Engineer: The target is an STN domain-containing protein from Pseudomonas.

Target sequence: MACSLADQRDYSIAGGTLSNALLEVGRLNGCSIVFDPGLISQMHSDGVRGHFSGYDVARMLLHSSGFELVLTANGTLTLQPADIQVKRTSAGRGV

Starting minibinder: SKPLFQFTADDPKEQKIVKKVNELLNSGQTDEEEVKKIIEKDFGGEAADLAKALVRMYRKRNA

Here is the predicted structure of the unmutated complex.
Amino acid sequence: MACSLADQRDYSIAGGTLSNALLEVGRLNGCSIVFDPGLISQMHSDGVRGHFSGYDVARMLLHSSGFELVLTANGTLTLQPADIQVKRTSAGRGV
Amino acid sequence: SKPLFQFTADDPKEQKIVKKVNELLNSGQTDEEEVKKIIEKDFGGEAADLAKALVRMYRKRNA
């Protein structure tokens, strides 16, 4: 099964936990997605309805969460902190 | 112990990778490079990228 988040499709993802919304995006696009639920366990999404790419839906769902969806070389989707380096002393670059 | 990661069940190979990373983290192996080496040996370098990302997420939550 070929995972593709670039194709636009009709989404109707109900509001609820952010975790469930992300799992639904993965399921609808035939994509494996893996993440640590403890990082987002108390976050809520309002859901998404419309004609969008899977990447855009994920971005909308992850808005204000501090995370972004990324595709690993293995072809699996996961979360990456959007701002991991800002707090660290060694790197100093967030983007 | 409880699962450290949530995922879809679409790819048996990826499930095995995640399961192995989960086992290593639960056993106390949290060193990113050691986990990467173990996963690379069993599943290949592309799988090691996934493993590295998972370890980074685990360490961030527990840091």
């Amino acid at each position: 099964m070929a995972c593709s988040l670039a194709d636009q499709r009709d989404y109707s993802i109900a509001g609820g936990t952010l975790s469930n919304a992300l799992l639904e995006v993965g399921r609808l696009n035939g994509c494996s997605i893996v993440f640590d639920p403890g990082l987002i366990s108390q976050m809520h999404s309002d859901g998404v309805r419309g004609h969008f790419s899977g990447y855009d839906v994920a971005r909308m769902l992850l808005h204000s969460s501090g995370f972004e969806l990324v595709l690993t070389a293995n072809g699996t989707l996961t979360l990456q902190p959007a701002d991991i380096q800002v707090k660290r002393t060694s790197a100093g670059r967030g983007v | 112990s409880k699962p450290l990661f949530q995922f879809t069940a679409d790819d048996p190979k990826e499930q095995k990778i995640v399961k192995k990373v989960n086992e290593l983290l639960n056993s106390g192996q949290t060193d990113e490079e050691e986990v990467k080496k173990i996963i690379e040996k069993d599943f290949g370098g592309e799988a090691a990228d996934l493993a590295k990302a998972l370890v980074r997420m685990y360490r961030k939550r527990n840091a």

Analyst: None of these binders has been made or tested; all structures and binding effects are predictions.

Engineer: What does A9G do, in a loop of the binder?

Analyst: It gives a predicted gain. The starting design has no reliable placement on the target, while this candidate settles into one, with G9 just grazing target S32. So faint a contact explains little; glycine may instead let the loop adopt a shape that fits. A9G enters the baseline.

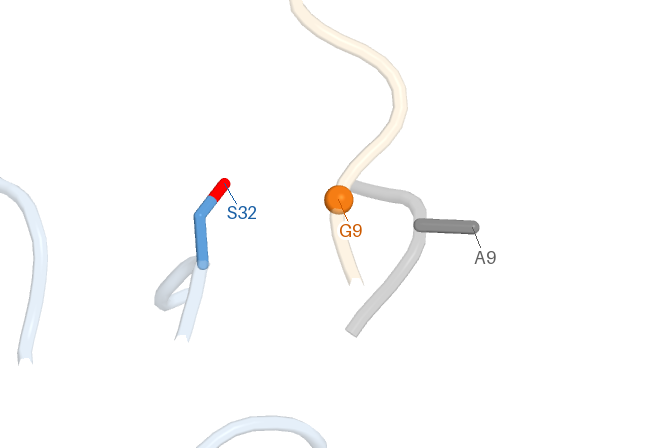
A9G beside target S32, with the old side chain in gray, the new in orange and target residues in blue. Only one of the repeated predictions is pictured each time, with dashes for its possible hydrogen bonds; the discussion ignores those that don't recur across predictions.

Engineer: And the charge reversal D11K, in the same loop?

Analyst: It underperforms in silico. Binder D11 has no lasting target contact, yet with lysine the docking becomes uncertain. The contacts don't explain why, and D11 stays.

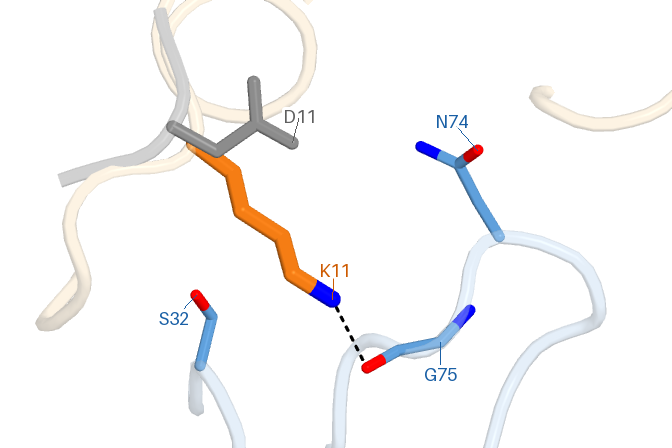
D11K with target S32, N74 and G75.

Engineer: What about F5Y, earlier in that loop?

Analyst: The modelled interaction gets weaker. Binder F5 rests against target V34, F35 and D36, and the tyrosine candidate finds no dependable position. The added hydroxyl may lack room or a hydrogen-bond partner.

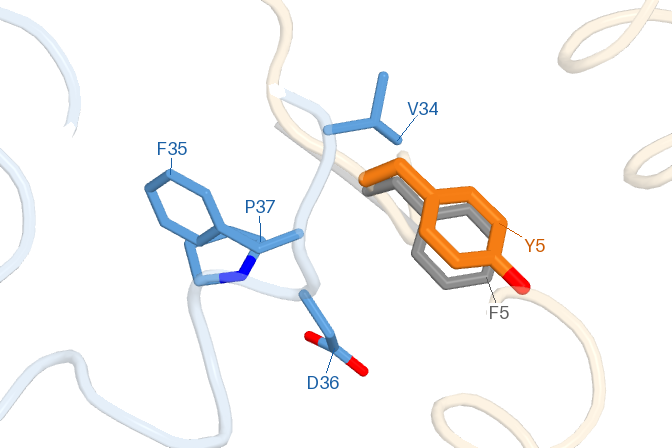
F5Y alongside target V34, F35, D36 and P37.

Engineer: How does M57W fare, in the binder's third helix?

Analyst: It brings a large predicted loss. The flexible methionine fits against target F35, D36 and L39. With tryptophan no clear binding mode emerges, plausibly because its rigid rings are too bulky there.

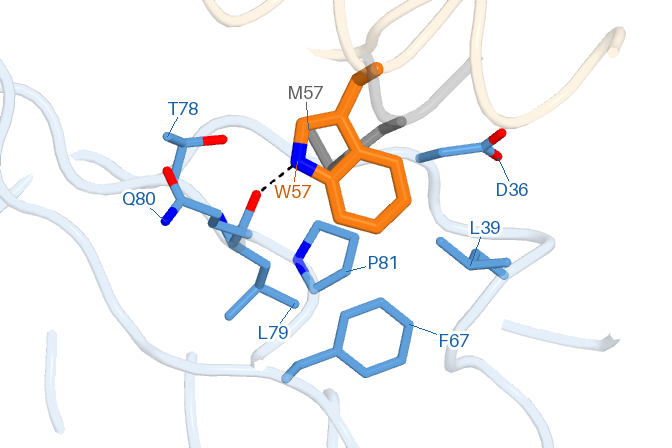
M57W among target residues including D36, L39, F67 and L79.

Engineer: And E14M, in the first helix?

Analyst: That candidate underperforms the baseline in silico. Binder E14 hydrogen-bonds to target S32 and T76. Methionine is a poor partner for their hydroxyls, which may be why the complex becomes ill defined.

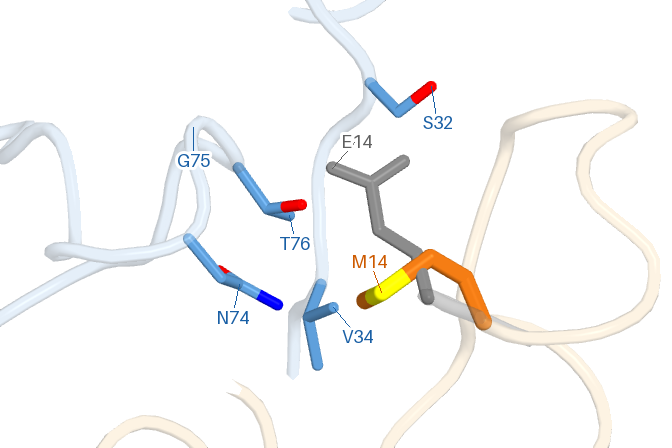
E14M with target S32, V34, N74, G75 and T76.

Engineer: Back in the loop, what comes of D10V?

Analyst: A large predicted gain, though neither aspartate nor valine holds a target contact here. Elsewhere, binder T8 gains a hydrogen bond to the backbone of target I33, and binder D49 settles against target T72 and A73. Binder F7 leaves target S32, and T8 leaves target L23. The effect looks indirect: removing a charge or adding a branched side chain may reshape the loop. The baseline now carries A9G and D10V.

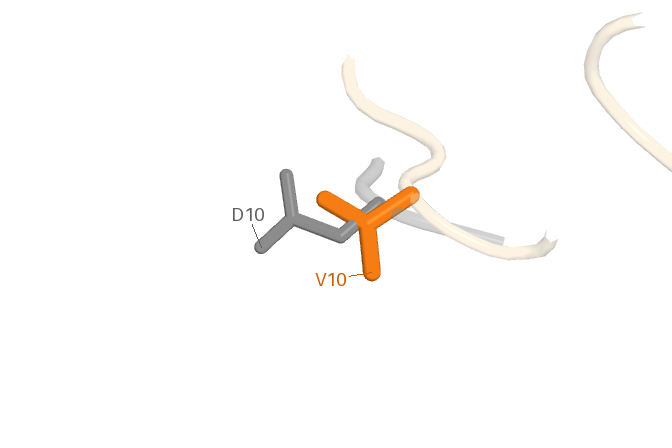
D10V, with no target residue near enough to draw.

Engineer: What happens with E14D, in the first helix?

Analyst: The modelled interaction gets much weaker. Aspartate still hydrogen-bonds to target S32 and T76, adds N74, and the binder loop gains contacts with target C31 and S32. However, binder L50 loses its packing against target T72 and N74. The shorter side chain may reach its partners only by shifting the binder at that packing's expense.

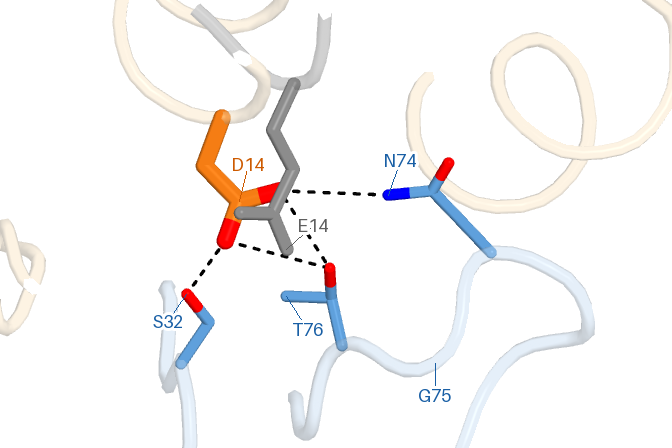
E14D near target S32, N74, G75 and T76.

Engineer: And L4N, in the loop near the binder's N-terminus?

Analyst: It underperforms badly in silico. Leucine only brushes target D36 and P37, yet with asparagine the binder has no convincing placement. Those light contacts don't account for so large an effect.

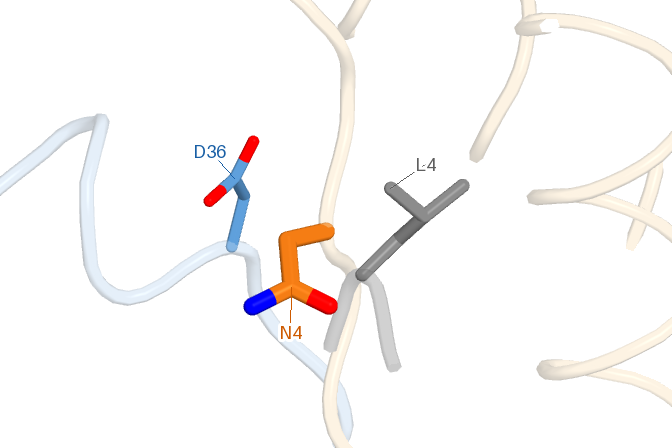
L4N next to target D36.

Engineer: What does A53Q do in the third helix?

Analyst: The predicted loss is large. Binder A53 sits against target T78, and glutamine leaves the docking unresolved. The helix probably lies too close to the target strand to admit a long side chain.

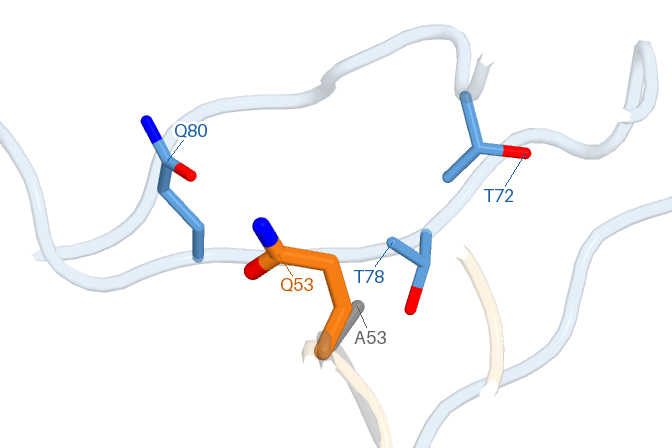
A53Q with target T72, T78 and Q80.

Engineer: How does D11K behave now that its loop neighbour is V10?

Analyst: It underperforms again in silico, this time by a wide margin. Lysine grazes target S32 where aspartate has no stable contact, and binder G9 and V10 also engage S32. But binder T8 loses a hydrogen bond to the target I33 backbone, while binder L50 and M57 come away from target N74 and D36, respectively. The new contacts seem a poor trade.

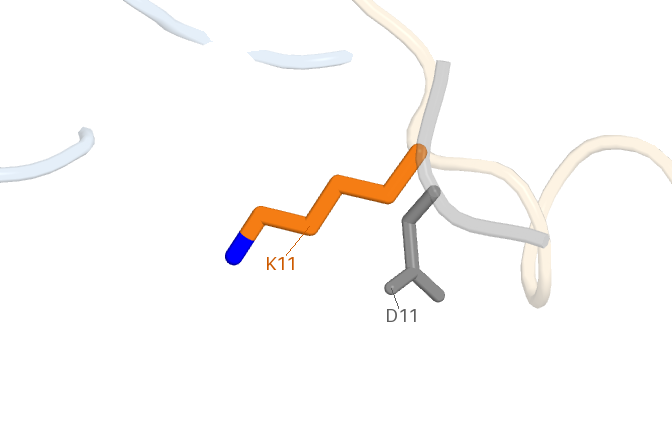
D11K, with no target residue within drawing range.

Engineer: What about T8A, in the same loop?

Analyst: The modelled interaction weakens sharply. Alanine preserves the main-chain pairing with target I33, but lacks threonine's side-chain hydrogen bond and packing there. Backbone pairing alone appears insufficient at this position.

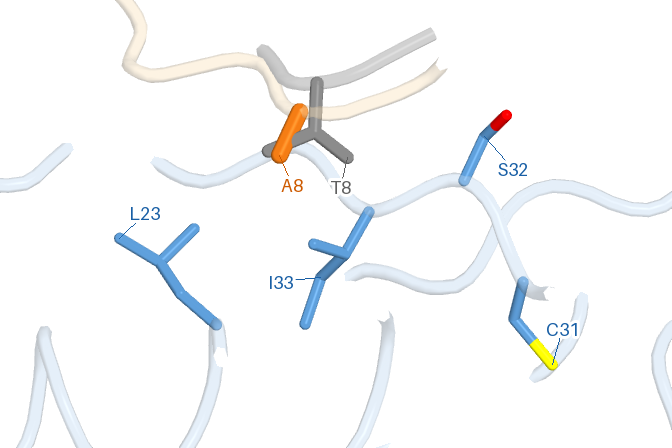
T8A beside target L23, C31, S32 and I33.

Engineer: And E46D, in the third helix?

Analyst: There is a large predicted loss. Glutamate lies against target A73 and N74, whereas aspartate makes a main-chain hydrogen bond with N74. Binder D49 also loses its bond to the target A73 backbone, and binder L50 parts from N74. With charge unchanged, side-chain reach is the likely issue.

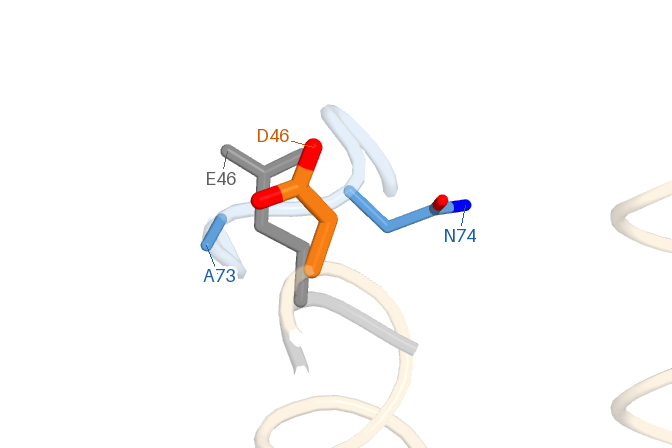
E46D by target A73 and N74.

Engineer: What follows from Q29I, in another binder loop?

Analyst: The candidate strongly underperforms in silico. Neither residue keeps contact with the target, yet hydrogen bonds from binder T8 and D49 to the backbones of target I33 and A73 disappear. A change passed through the fold is possible, but nothing local explains it.

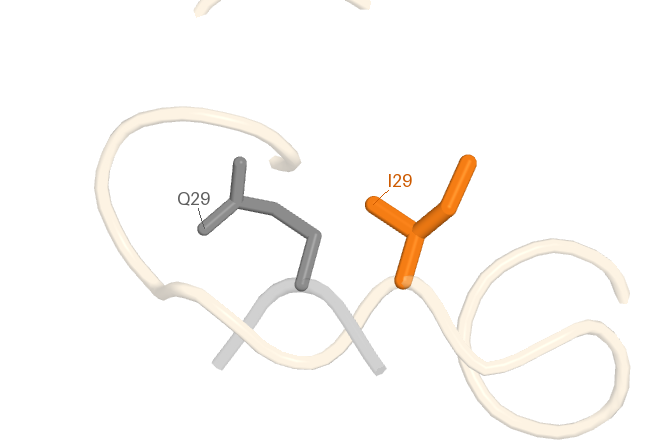
Q29I, with no target residue close enough to show.

Engineer: How about L50A, in the third helix?

Analyst: The modelled interaction becomes far weaker. Leucine covers target T72, N74 and T76, and with alanine the binder has no settled position. Even polar residues offer carbon surfaces for packing, which a lone methyl group probably cannot span.

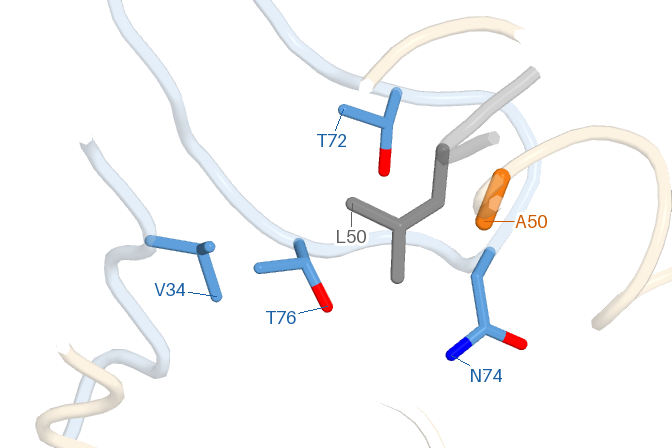
L50A with target V34, T72, N74 and T76.

Engineer: What is the effect of F7W, in the N-terminal loop?

Analyst: A steep predicted loss. Either aromatic side chain contacts target V34, but with tryptophan, binder T8 touches target L23 and gives up a hydrogen bond to the I33 backbone. The larger ring may displace its neighbour.

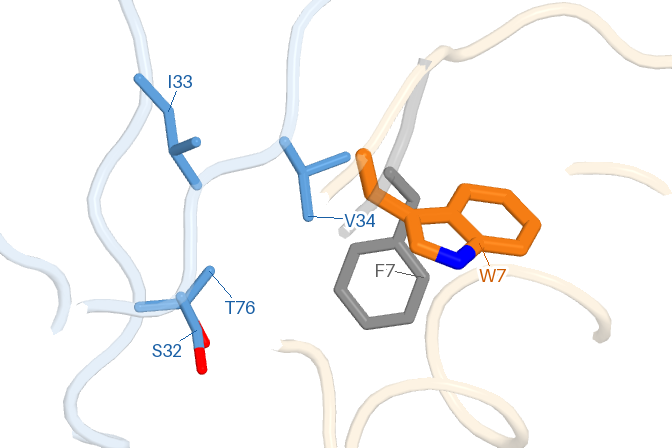
F7W near target S32, I33, V34 and T76.

Engineer: And F5V, in that loop too?

Analyst: It underperforms heavily in silico. Phenylalanine extends across target V34, F35 and D36, while valine yields no trustworthy arrangement. Taken with F5Y, this suggests the site needs a broad, wholly nonpolar side chain.

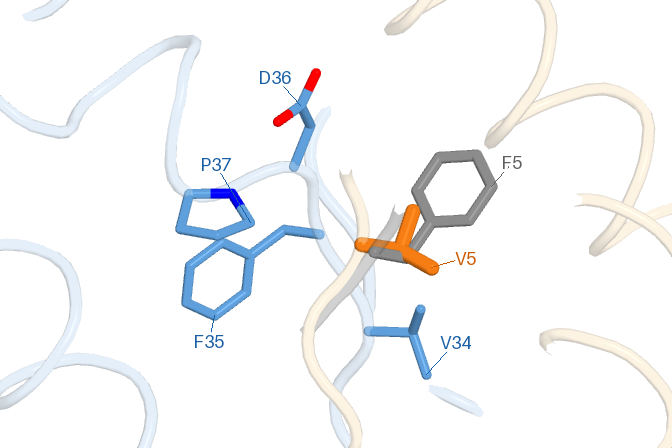
F5V alongside target V34, F35, D36 and P37.

Engineer: What does Q6L do, one position along?

Analyst: The prediction is essentially unchanged. Leucine retains the packing against target L23 and P37 and the main-chain hydrogen bond with F35, losing only the packing on F35. The glutamine amide seems dispensable, but the baseline keeps Q6.

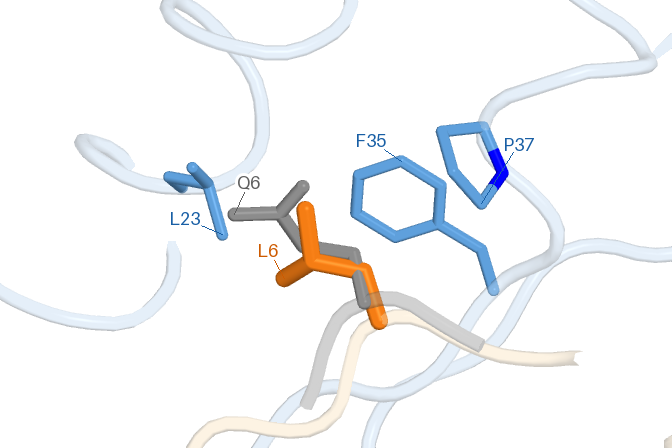
Q6L with target L23, F35 and P37.

Engineer: And R61N, in the third helix?

Analyst: It causes a large predicted loss. Arginine forms a salt bridge with target D36 and lies along D36, G38 and L39. Asparagine hydrogen-bonds to D36 and still touches L39, but gives up the salt bridge and G38. Binder T8, E46 and D49 each lose a contact too. Charge and length probably both matter here.

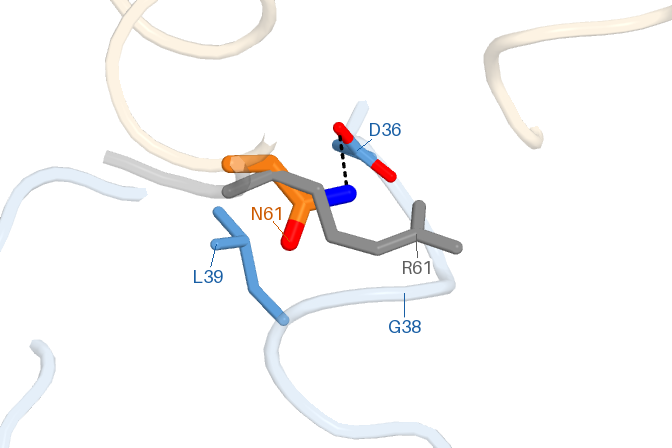
R61N beside target D36, G38 and L39.

Engineer: Which design is best overall?

Analyst: The one carrying A9G and D10V, which far outperforms the start in silico and has a well-defined predicted interface.

Its sequence: SKPLFQFTGVDPKEQKIVKKVNELLNSGQTDEEEVKKIIEKDFGGEAADLAKALVRMYRKRNA

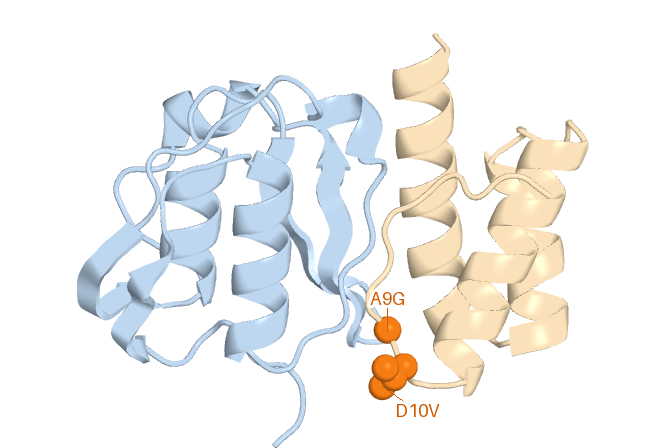
The final complex, with the target pale blue, the binder pale orange and the A9G and D10V sites as orange spheres.

Engineer: So what does this target want from a binder?

Analyst: The predictions favor a loop running along the target's I33 to F35 strand, paired through the backbones of binder positions 6 and 8. They prefer phenylalanine at 5 and 7 against target V34, threonine at 8 for its bond to I33, and leucine at 4, while 6 accepts glutamine or leucine. Glycine at 9 and valine at 10 help, apparently indirectly, and glutamate at 14 suits target S32 and T76.

On the binder's third helix, they favor E46, D49 and L50 against the target's T72 to T76 stretch, a small alanine at 53 facing T78, a flexible methionine at 57 beside F35 and L39, and a long, positive arginine at 61 for D36. Binder L54 and K60 add packing, though no mutation probes them.

They disfavor extra bulk at binder positions 7, 53 and 57, shorter side chains at 8, 14, 46, 50 and 61, tyrosine or valine at 5, and methionine at 14. Lysine at 11 and isoleucine at 29 also bring predicted losses, so even positions with little or no target contact need care.